The target was a bacterial cupin type-2 domain-containing protein. Its binding site spanned several strands and the adjoining loops, and combined exposed hydrophobic side chains, glycines and charged residues.

Target sequence: MKRFSDKYIIANKLEWEELGGGVSRKFLGYDNQIMMVSVKFEKGALGSPHQHFHTQATYCVSGKFEFEIDGVKQIVEAGDGVYIEPNLLHSAICLEEGQLIDTFSPVREDFLTGDGPSYFGDKD

Starting design, a 63-residue minibinder: ATPEQRVRFWRRGIAIALEAIETMKEEDMSPKYAEAHLANYRQNLPAAERRLAAYKRRNGLPQ

Predicted complex (target, then binder):
């Protein structure tokens, strides 16, 4: 089944989807080739370590985060970008409450099933 | 994901969660979310390890 969103996504008309652990999200647009997600973090929340075949680019809207990509740490603050090539293990620690914009190519279908983040992208 | 990849994932997750807890202590922050992740990974690792061991026995591989 092909997947795509509306053309215009008006963020303040959406409710945050709470994922637990101090993390919430809103979908900001997608089709089979690309997905953009707004992710809100409380201070102390962990962007849990995982890896996926999707290429990811992340923009920091606000707050302060310590990212770790393939074992290398970097402080990321408002205005900074993060590139994560396919299959690299990555995680983030929220040091100051903030918001990230995550983009993925191709679409994170696992986000659209309603089961929350998948560790492996498969089930069993 | 292969049995080896699944075990490696949980072990790496545990290491990262423990490191996050240390970072939060250094920053005088609550480690509660990192601790929850750690507990989840520790809960999942033994089953993954048992599956890997069974796979190796079934295929005549060294433990």
């Amino acid at each position: 089944m092909k997947r795509f969103s509306d053309k215009y996504i008006i963020a303040n008309k959406l409710e945050w989807e709470e994922l637990g652990g101090g993390v919430s999200r809103k979908f900001l647009g997608y089709d089979n080739q690309i997905m953009m997600v707004s992710v809100k973090f409380e201070k102390g929340a962990l962007g849990s370590p995982h890896q996926h075949f999707h290429t990811q680019a992340t923009y920091c809207v606000s707050g302060k985060f310590e990212f770790e990509i393939d074992g290398v740490k970097q402080i990321v603050e408002a205005g900074d970008g993060v590139y994560i090539e396919p299959n690299l293990l990555h995680s983030a620690i929220c040091l100051e409450e903030g918001q990230l914009i995550d983009t993925f190519s191709p679409v994170r279908e696992d986000f659209l099933t309603g089961d929350g983040p998948s560790y492996f992208g498969d089930k069993d | 994901a292969t049995p080896e990849q699944r075990v490696r994932f949980w072990r790496r997750g545990i290491a990262i969660a423990l490191e996050a807890i240390e970072t939060m202590k250094e920053e005088d922050m609550s480690p509660k979310y990192a601790e929850a992740h750690l507990a989840n990974y520790r809960q999942n690792l033994p089953a993954a390890e048992r599956r890997l061991a069974a796979y190796k026995r079934r295929n005549g591989l060294p433990q």

The binder met this site with two helices. Its first helix ran from target Tyr119 and Phe120, past Pro49 and Leu89, to Ile93. The connecting loop lay against target Lys43 and Leu95, and the second helix returned across a glycine-rich patch and Leu46. Each variant was compared with the parent sequence, meaning the best design up to that point. All structures and effects on binding were computed, not measured.

The variant Y33W/H37Q, with both edits in the second helix, was predicted to be neutral. Binder Trp33 covered target Gly21, Gly22, Gly44 and Ala45 as the tyrosine had, but gave up the contact and hydrogen bond with Glu42. Binder Gln37 stayed against target Leu46, and binder Tyr41 gained a hydrogen bond to the backbone of target Pro49. Gains and losses may have balanced, and neither edit was kept.

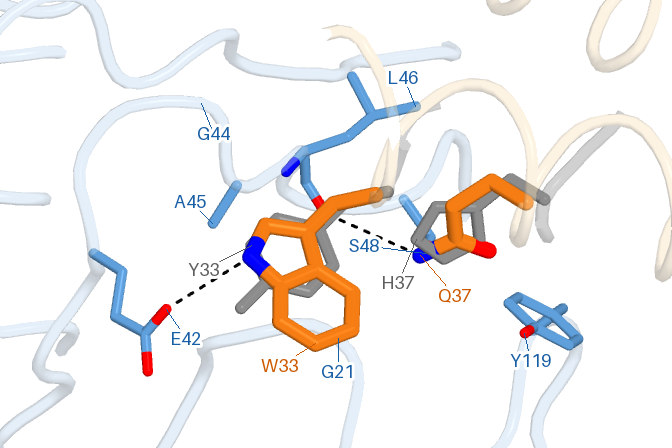
Y33W/H37Q, with old side chains in gray, new ones in orange, and target residues including Glu42, Gly44 and Leu46 in blue. Each close-up shows one of several predicted models, with close polar atoms joined by dashes; the text counts only contacts that most of the models share.

T23I, in the first helix, left predicted affinity about the same and was not adopted. The threonine had rested against target Ile93, whereas the isoleucine only grazed Ile93 and Leu95. Elsewhere, binder Arg12 gained a salt bridge with target Glu68, but binder Glu19 approached the like-charged target Glu66, and binder Met29 lost target Leu95. The more hydrophobic side chain evidently fitted no more closely.

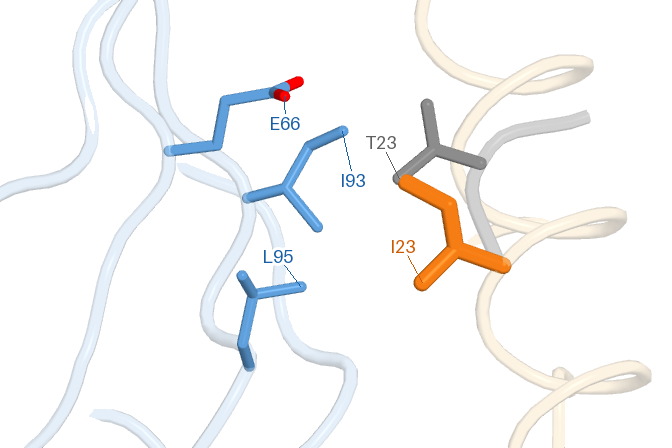
T23I beside target Glu66, Ile93 and Leu95.

R6N/G13P, also in the first helix, was expected neither to help nor to hurt. Binder Pro13 made fuller contact with target Pro49 than the glycine had, but Asn6 lost the arginine's contact with target Phe120. Binder Ala1 also left Phe120, and binder Phe9 and Trp10 left target Tyr119. New hydrogen bonds to target Gln51 and the Leu46 backbone may have helped offset these losses. The parent sequence was retained.

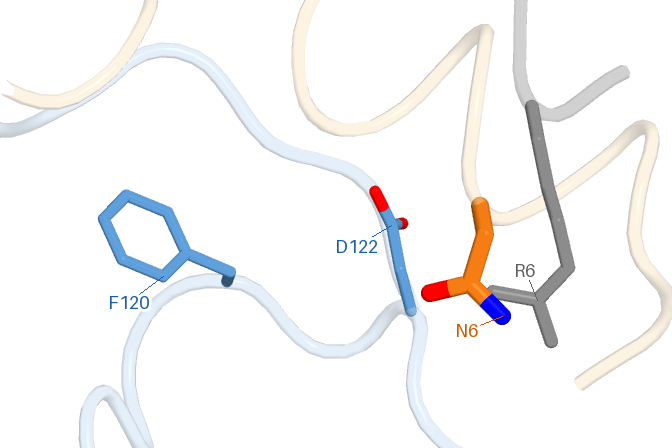
The R6N edit, shown with target Phe120 and Asp122.

Predicted affinity fell with R6W/H37D, which altered one position in each helix, and the variant was discarded. In the parent sequence, Arg6 had touched target Phe120 and His37 had touched target Leu46. The variant could not be placed reliably on the target, so its contacts were unknown. A carboxylate beside the hydrophobic Leu46 could be costly to desolvate, but the effects of the two edits could not be separated.

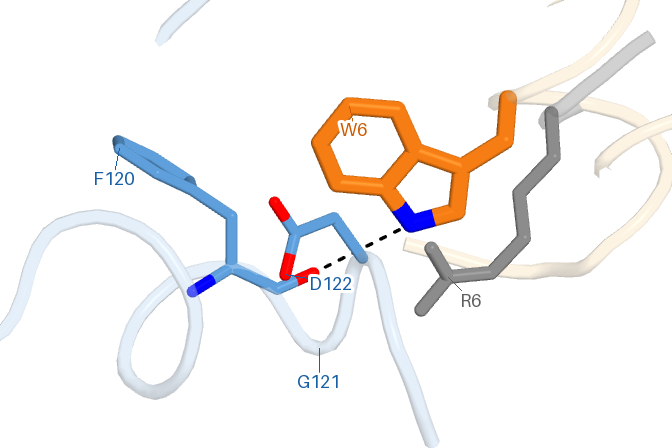
The R6W edit near target Phe120, Gly121 and Asp122.

H37F alone made no appreciable difference to predicted binding. Where the histidine had met only target Leu46, the phenyl ring also reached Ser48, Pro49 and Phe120. However, binder Ala1 and Arg6 lost Phe120, and binder Phe9 lost target Tyr119. Contact with this target loop appeared to have shifted from one helix to the other without net gain, and His37 was kept.

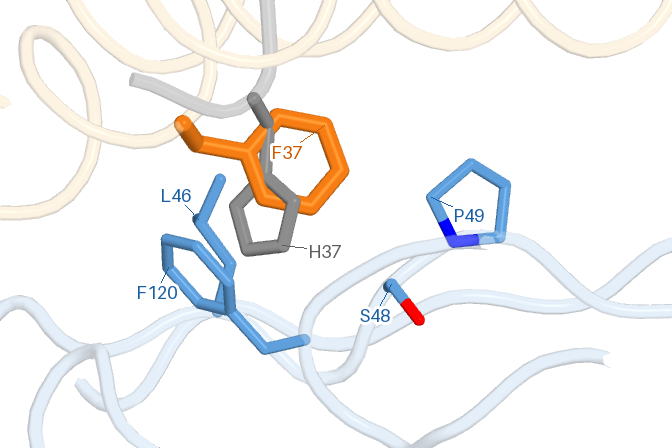
H37F among target Leu46, Ser48, Pro49 and Phe120.

R6K was predicted to be neutral and was not carried forward. Lysine lay against target Phe120 just as arginine had. Both residues carry a positive charge on a long, flexible chain that can lie along an aromatic ring, which probably made them interchangeable here.

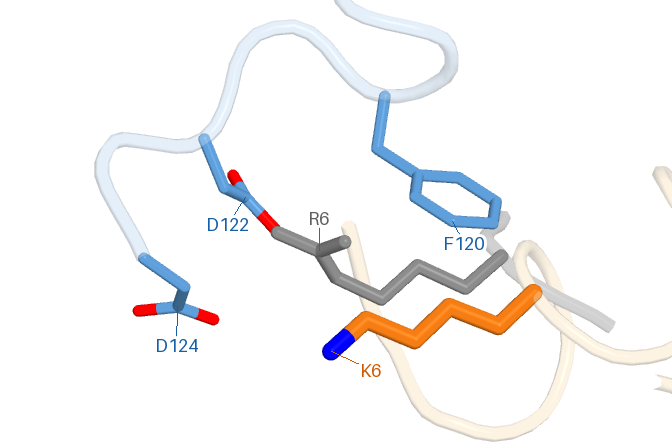
R6K with target Phe120, Asp122 and Asp124.

With Y33F, predicted affinity held steady, and the tyrosine was retained. Removing the hydroxyl eliminated the hydrogen bond to target Glu42, while the ring still covered Gly21, Gly22, Glu42, Gly44 and Ala45. The hydrogen bond therefore seemed to contribute little, as is common at surfaces where water can serve as an alternative partner.

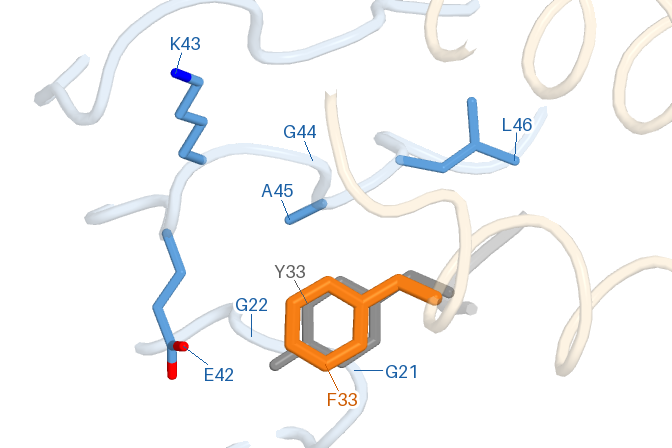
Y33F and the target residues around Gly21, Gly22, Glu42 and Gly44.

M24L, near the end of the first helix, was predicted to improve binding. Methionine had contacted target Gly44 and Ile93, whereas leucine contacted Ile93 alone, so added contacts did not explain the gain. The branched leucine has fewer rotatable bonds, and may have fitted against Ile93 at a lower cost in conformational freedom. This variant became the parent sequence.

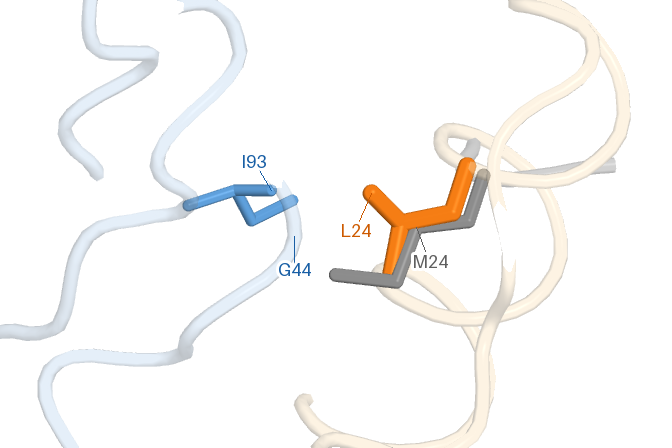
M24L next to target Gly44 and Ile93.

On that background, R6L had essentially no effect on predicted affinity. In the new parent sequence, Arg6 touched target Phe120 and formed salt bridges with Asp122 and Asp124, while leucine made no persistent contact with the target. These ion pairs near the target's C-terminus were probably too exposed or mobile to be worth much. The edit was not kept.

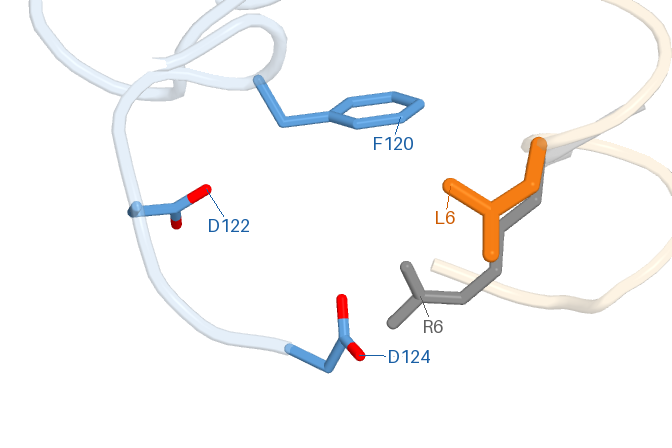
R6L alongside target Phe120, Asp122 and Asp124.

R6Y/M29I was predicted to boost binding greatly. Binder Tyr6 took over the contact with target Phe120, without the arginine's salt bridges, and Ile29 in the connecting loop kept the methionine's contacts with target Lys43 and Leu95. Binder Asn40 lost its hydrogen bond to target Tyr119. These changes did not account for so large a gain. An aromatic pairing at position 6 or a more rigid hydrophobic side chain at position 29 could have contributed, but neither edit was tested alone. Both entered the parent sequence.

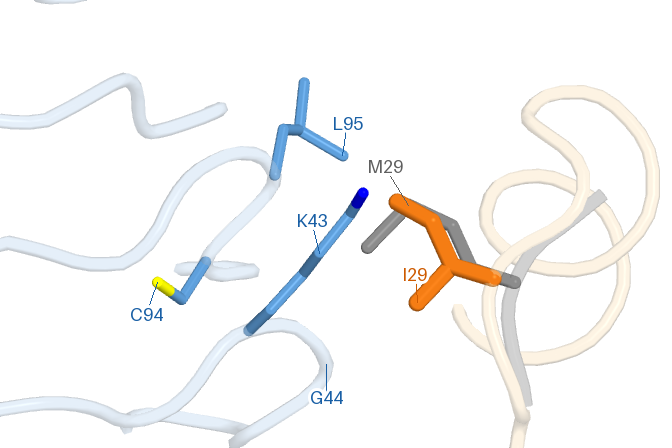
The M29I edit with target Lys43, Gly44, Cys94 and Leu95.

K56R, late in the second helix, was predicted to be neutral. Neither lysine nor arginine made lasting contact with the target, and the charge was conserved. Binder Tyr6 gained a contact and hydrogen bond with target Asp124, far from the edit, without evident benefit. Lys56 remained in place.

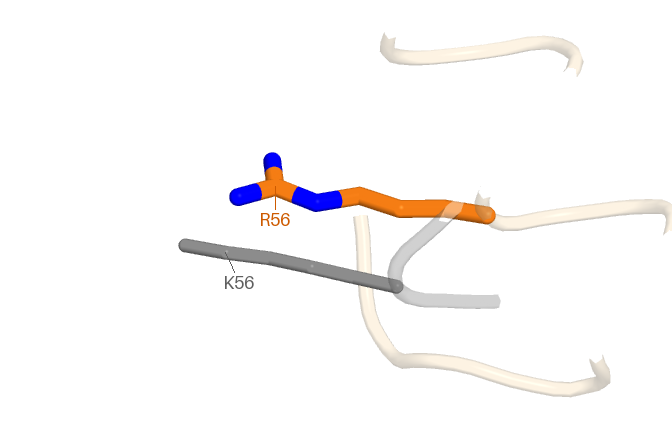
K56R, with no target residue near enough to be drawn.

At the binder's N-terminus, A1P left predicted binding largely unchanged and was set aside. Proline touched target Phe120 as alanine had, suggesting that either small nonpolar residue could serve at this edge of the interface.

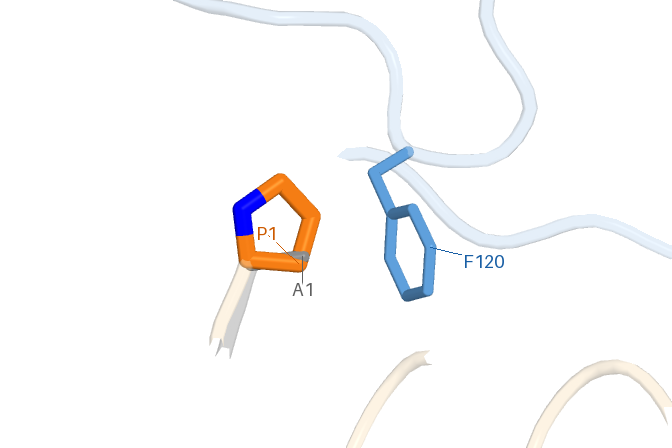
A1P beside target Phe120.

A1W/E19N was predicted to be deleterious. Binder Trp1 contacted target Pro117 instead of Phe120, and binder Phe9 also lost Phe120. In the first helix, Asn19 removed the close approach of like charges at target Glu68, but reduced the salt bridge with target Lys73 to a hydrogen bond. Either the disturbed aromatic packing or the lost ion pair could have been responsible, and both edits were dropped.

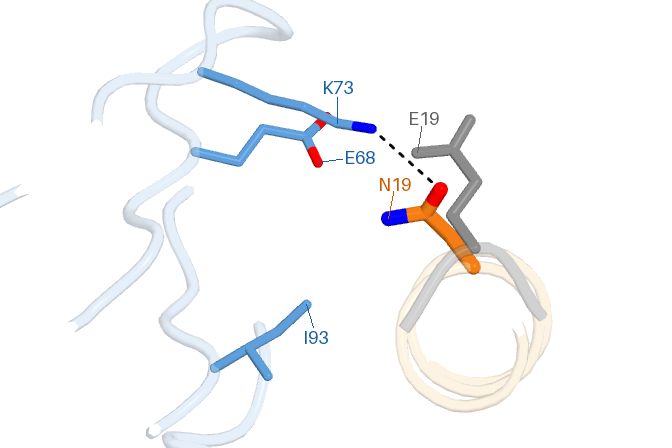
The E19N edit with target Glu68, Lys73 and Ile93.

Predicted affinity fell sharply with L24W. Leucine had sat against target Ile93, whereas the tryptophan variant yielded no trustworthy model of the complex. The space beside the target's strands, which had accommodated methionine and leucine, was probably too small for a rigid indole ring. Leu24 was retained.

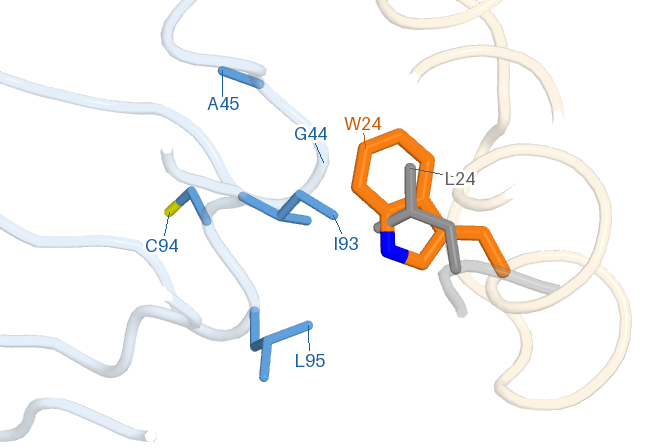
L24W among target Gly44, Ala45, Ile93, Cys94 and Leu95.

Y33L was predicted to impair binding and was not adopted. Leucine reached the same target residues as tyrosine but could not hydrogen-bond to Glu42. Because phenylalanine had also lacked that bond without penalty, loss of the ring was the likelier cause: glycines leave the backbone exposed, which suits a flat aromatic face. Contacts also shifted elsewhere, with binder Phe9 exchanging target Phe120 for Pro117, and binder Ile16 and Tyr41 losing target Leu89 and Pro49, respectively.

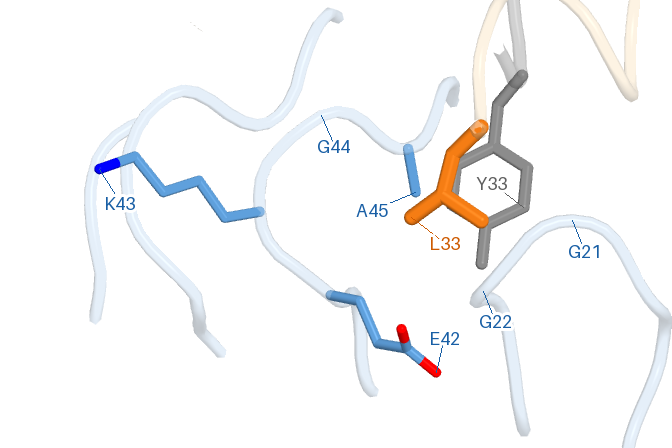
Y33L with target Gly21, Gly22 and Glu42 through Ala45.

Predicted affinity rose sharply with A17I, in the middle of the first helix. Alanine had made no stable contact with the target, whereas isoleucine reached Leu46 and Pro49. Binder Ala34 and His37 gained contacts with target Leu46 and Ser48, respectively, and binder Ala1 gained a backbone hydrogen bond with target Asp122. The larger side chain probably filled a gap and buried nonpolar surface at the center of the interface. The edit was added to the parent sequence.

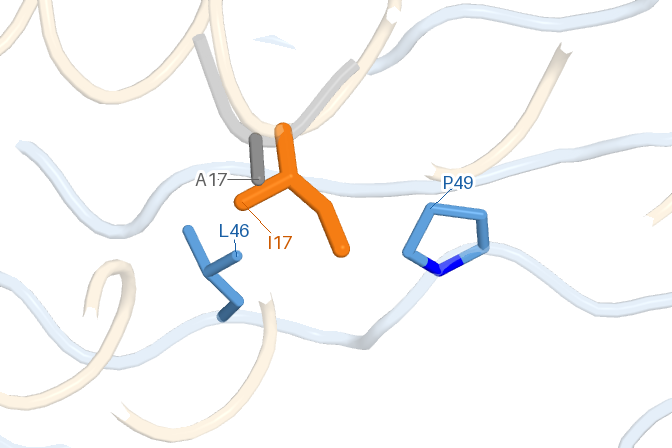
A17I next to target Leu46 and Pro49.

L24G/Y33I was expected to hurt binding severely, and it was discarded. In the parent sequence, Leu24 had met target Ile93 and Tyr33 had covered the glycine-rich patch, but no dependable bound arrangement emerged for the variant. Glycine removes the side chain and tends to destabilize helices, while isoleucine offers no flat ring. Both edits plausibly contributed, although their shares could not be determined.

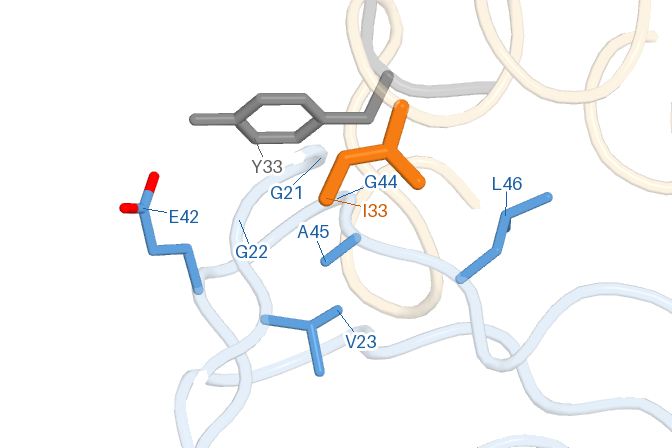
The Y33I edit, with the variant superimposed on the pose of the parent sequence, near target Gly21, Gly22, Glu42, Gly44 and Ala45.

The best design overall carried R6Y/A17I/M24L/M29I. It was predicted to bind far better than the starting design, and its interface was modelled with confidence.

Final sequence: ATPEQYVRFWRRGIAIILEAIETLKEEDISPKYAEAHLANYRQNLPAAERRLAAYKRRNGLPQ

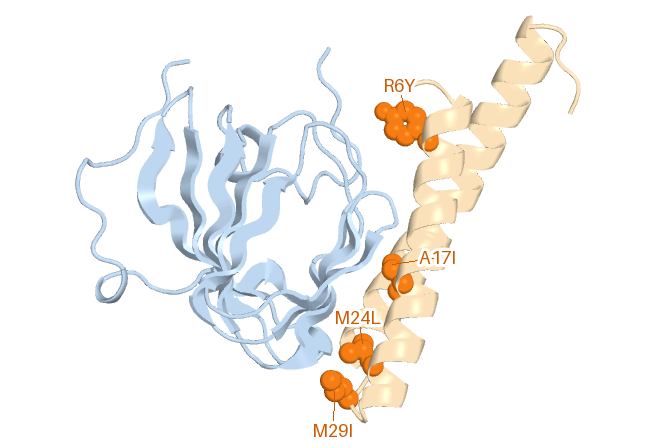
The final complex, with the target in pale blue, the binder in pale orange, and side chains that differ from the starting design as orange spheres.

Taken together, the predictions favored a binder with medium-sized, branched hydrophobic side chains along the center of the site and toward the connecting loop. The clearest cases were binder Ile17, against target Leu46 and Pro49, and binder Leu24, against target Ile93, each supported by a single edit. Binder Tyr6 at target Phe120 and binder Ile29 at target Lys43 and Leu95 were favored as a pair. At binder position 33, an aromatic ring over the target's glycines appeared to matter more than the hydrogen bond to Glu42. The final model also placed binder Phe9, Trp10, Ile16 and Tyr41 across the surface formed by target Pro49, Leu89, Tyr119 and Phe120, although these positions were never varied.

The predictions disfavored a bulky tryptophan at binder position 24 and leucine in place of the ring at position 33. They also argued against R6W/H37D, A1W/E19N and especially L24G/Y33I, without singling out either edit in any pair. Conservative exchanges at the periphery brought no computed benefit, and the salt bridges from binder position 6 appeared dispensable. For this target, predicted affinity seemed to depend chiefly on matching the size and shape of nonpolar side chains to the surface beneath them.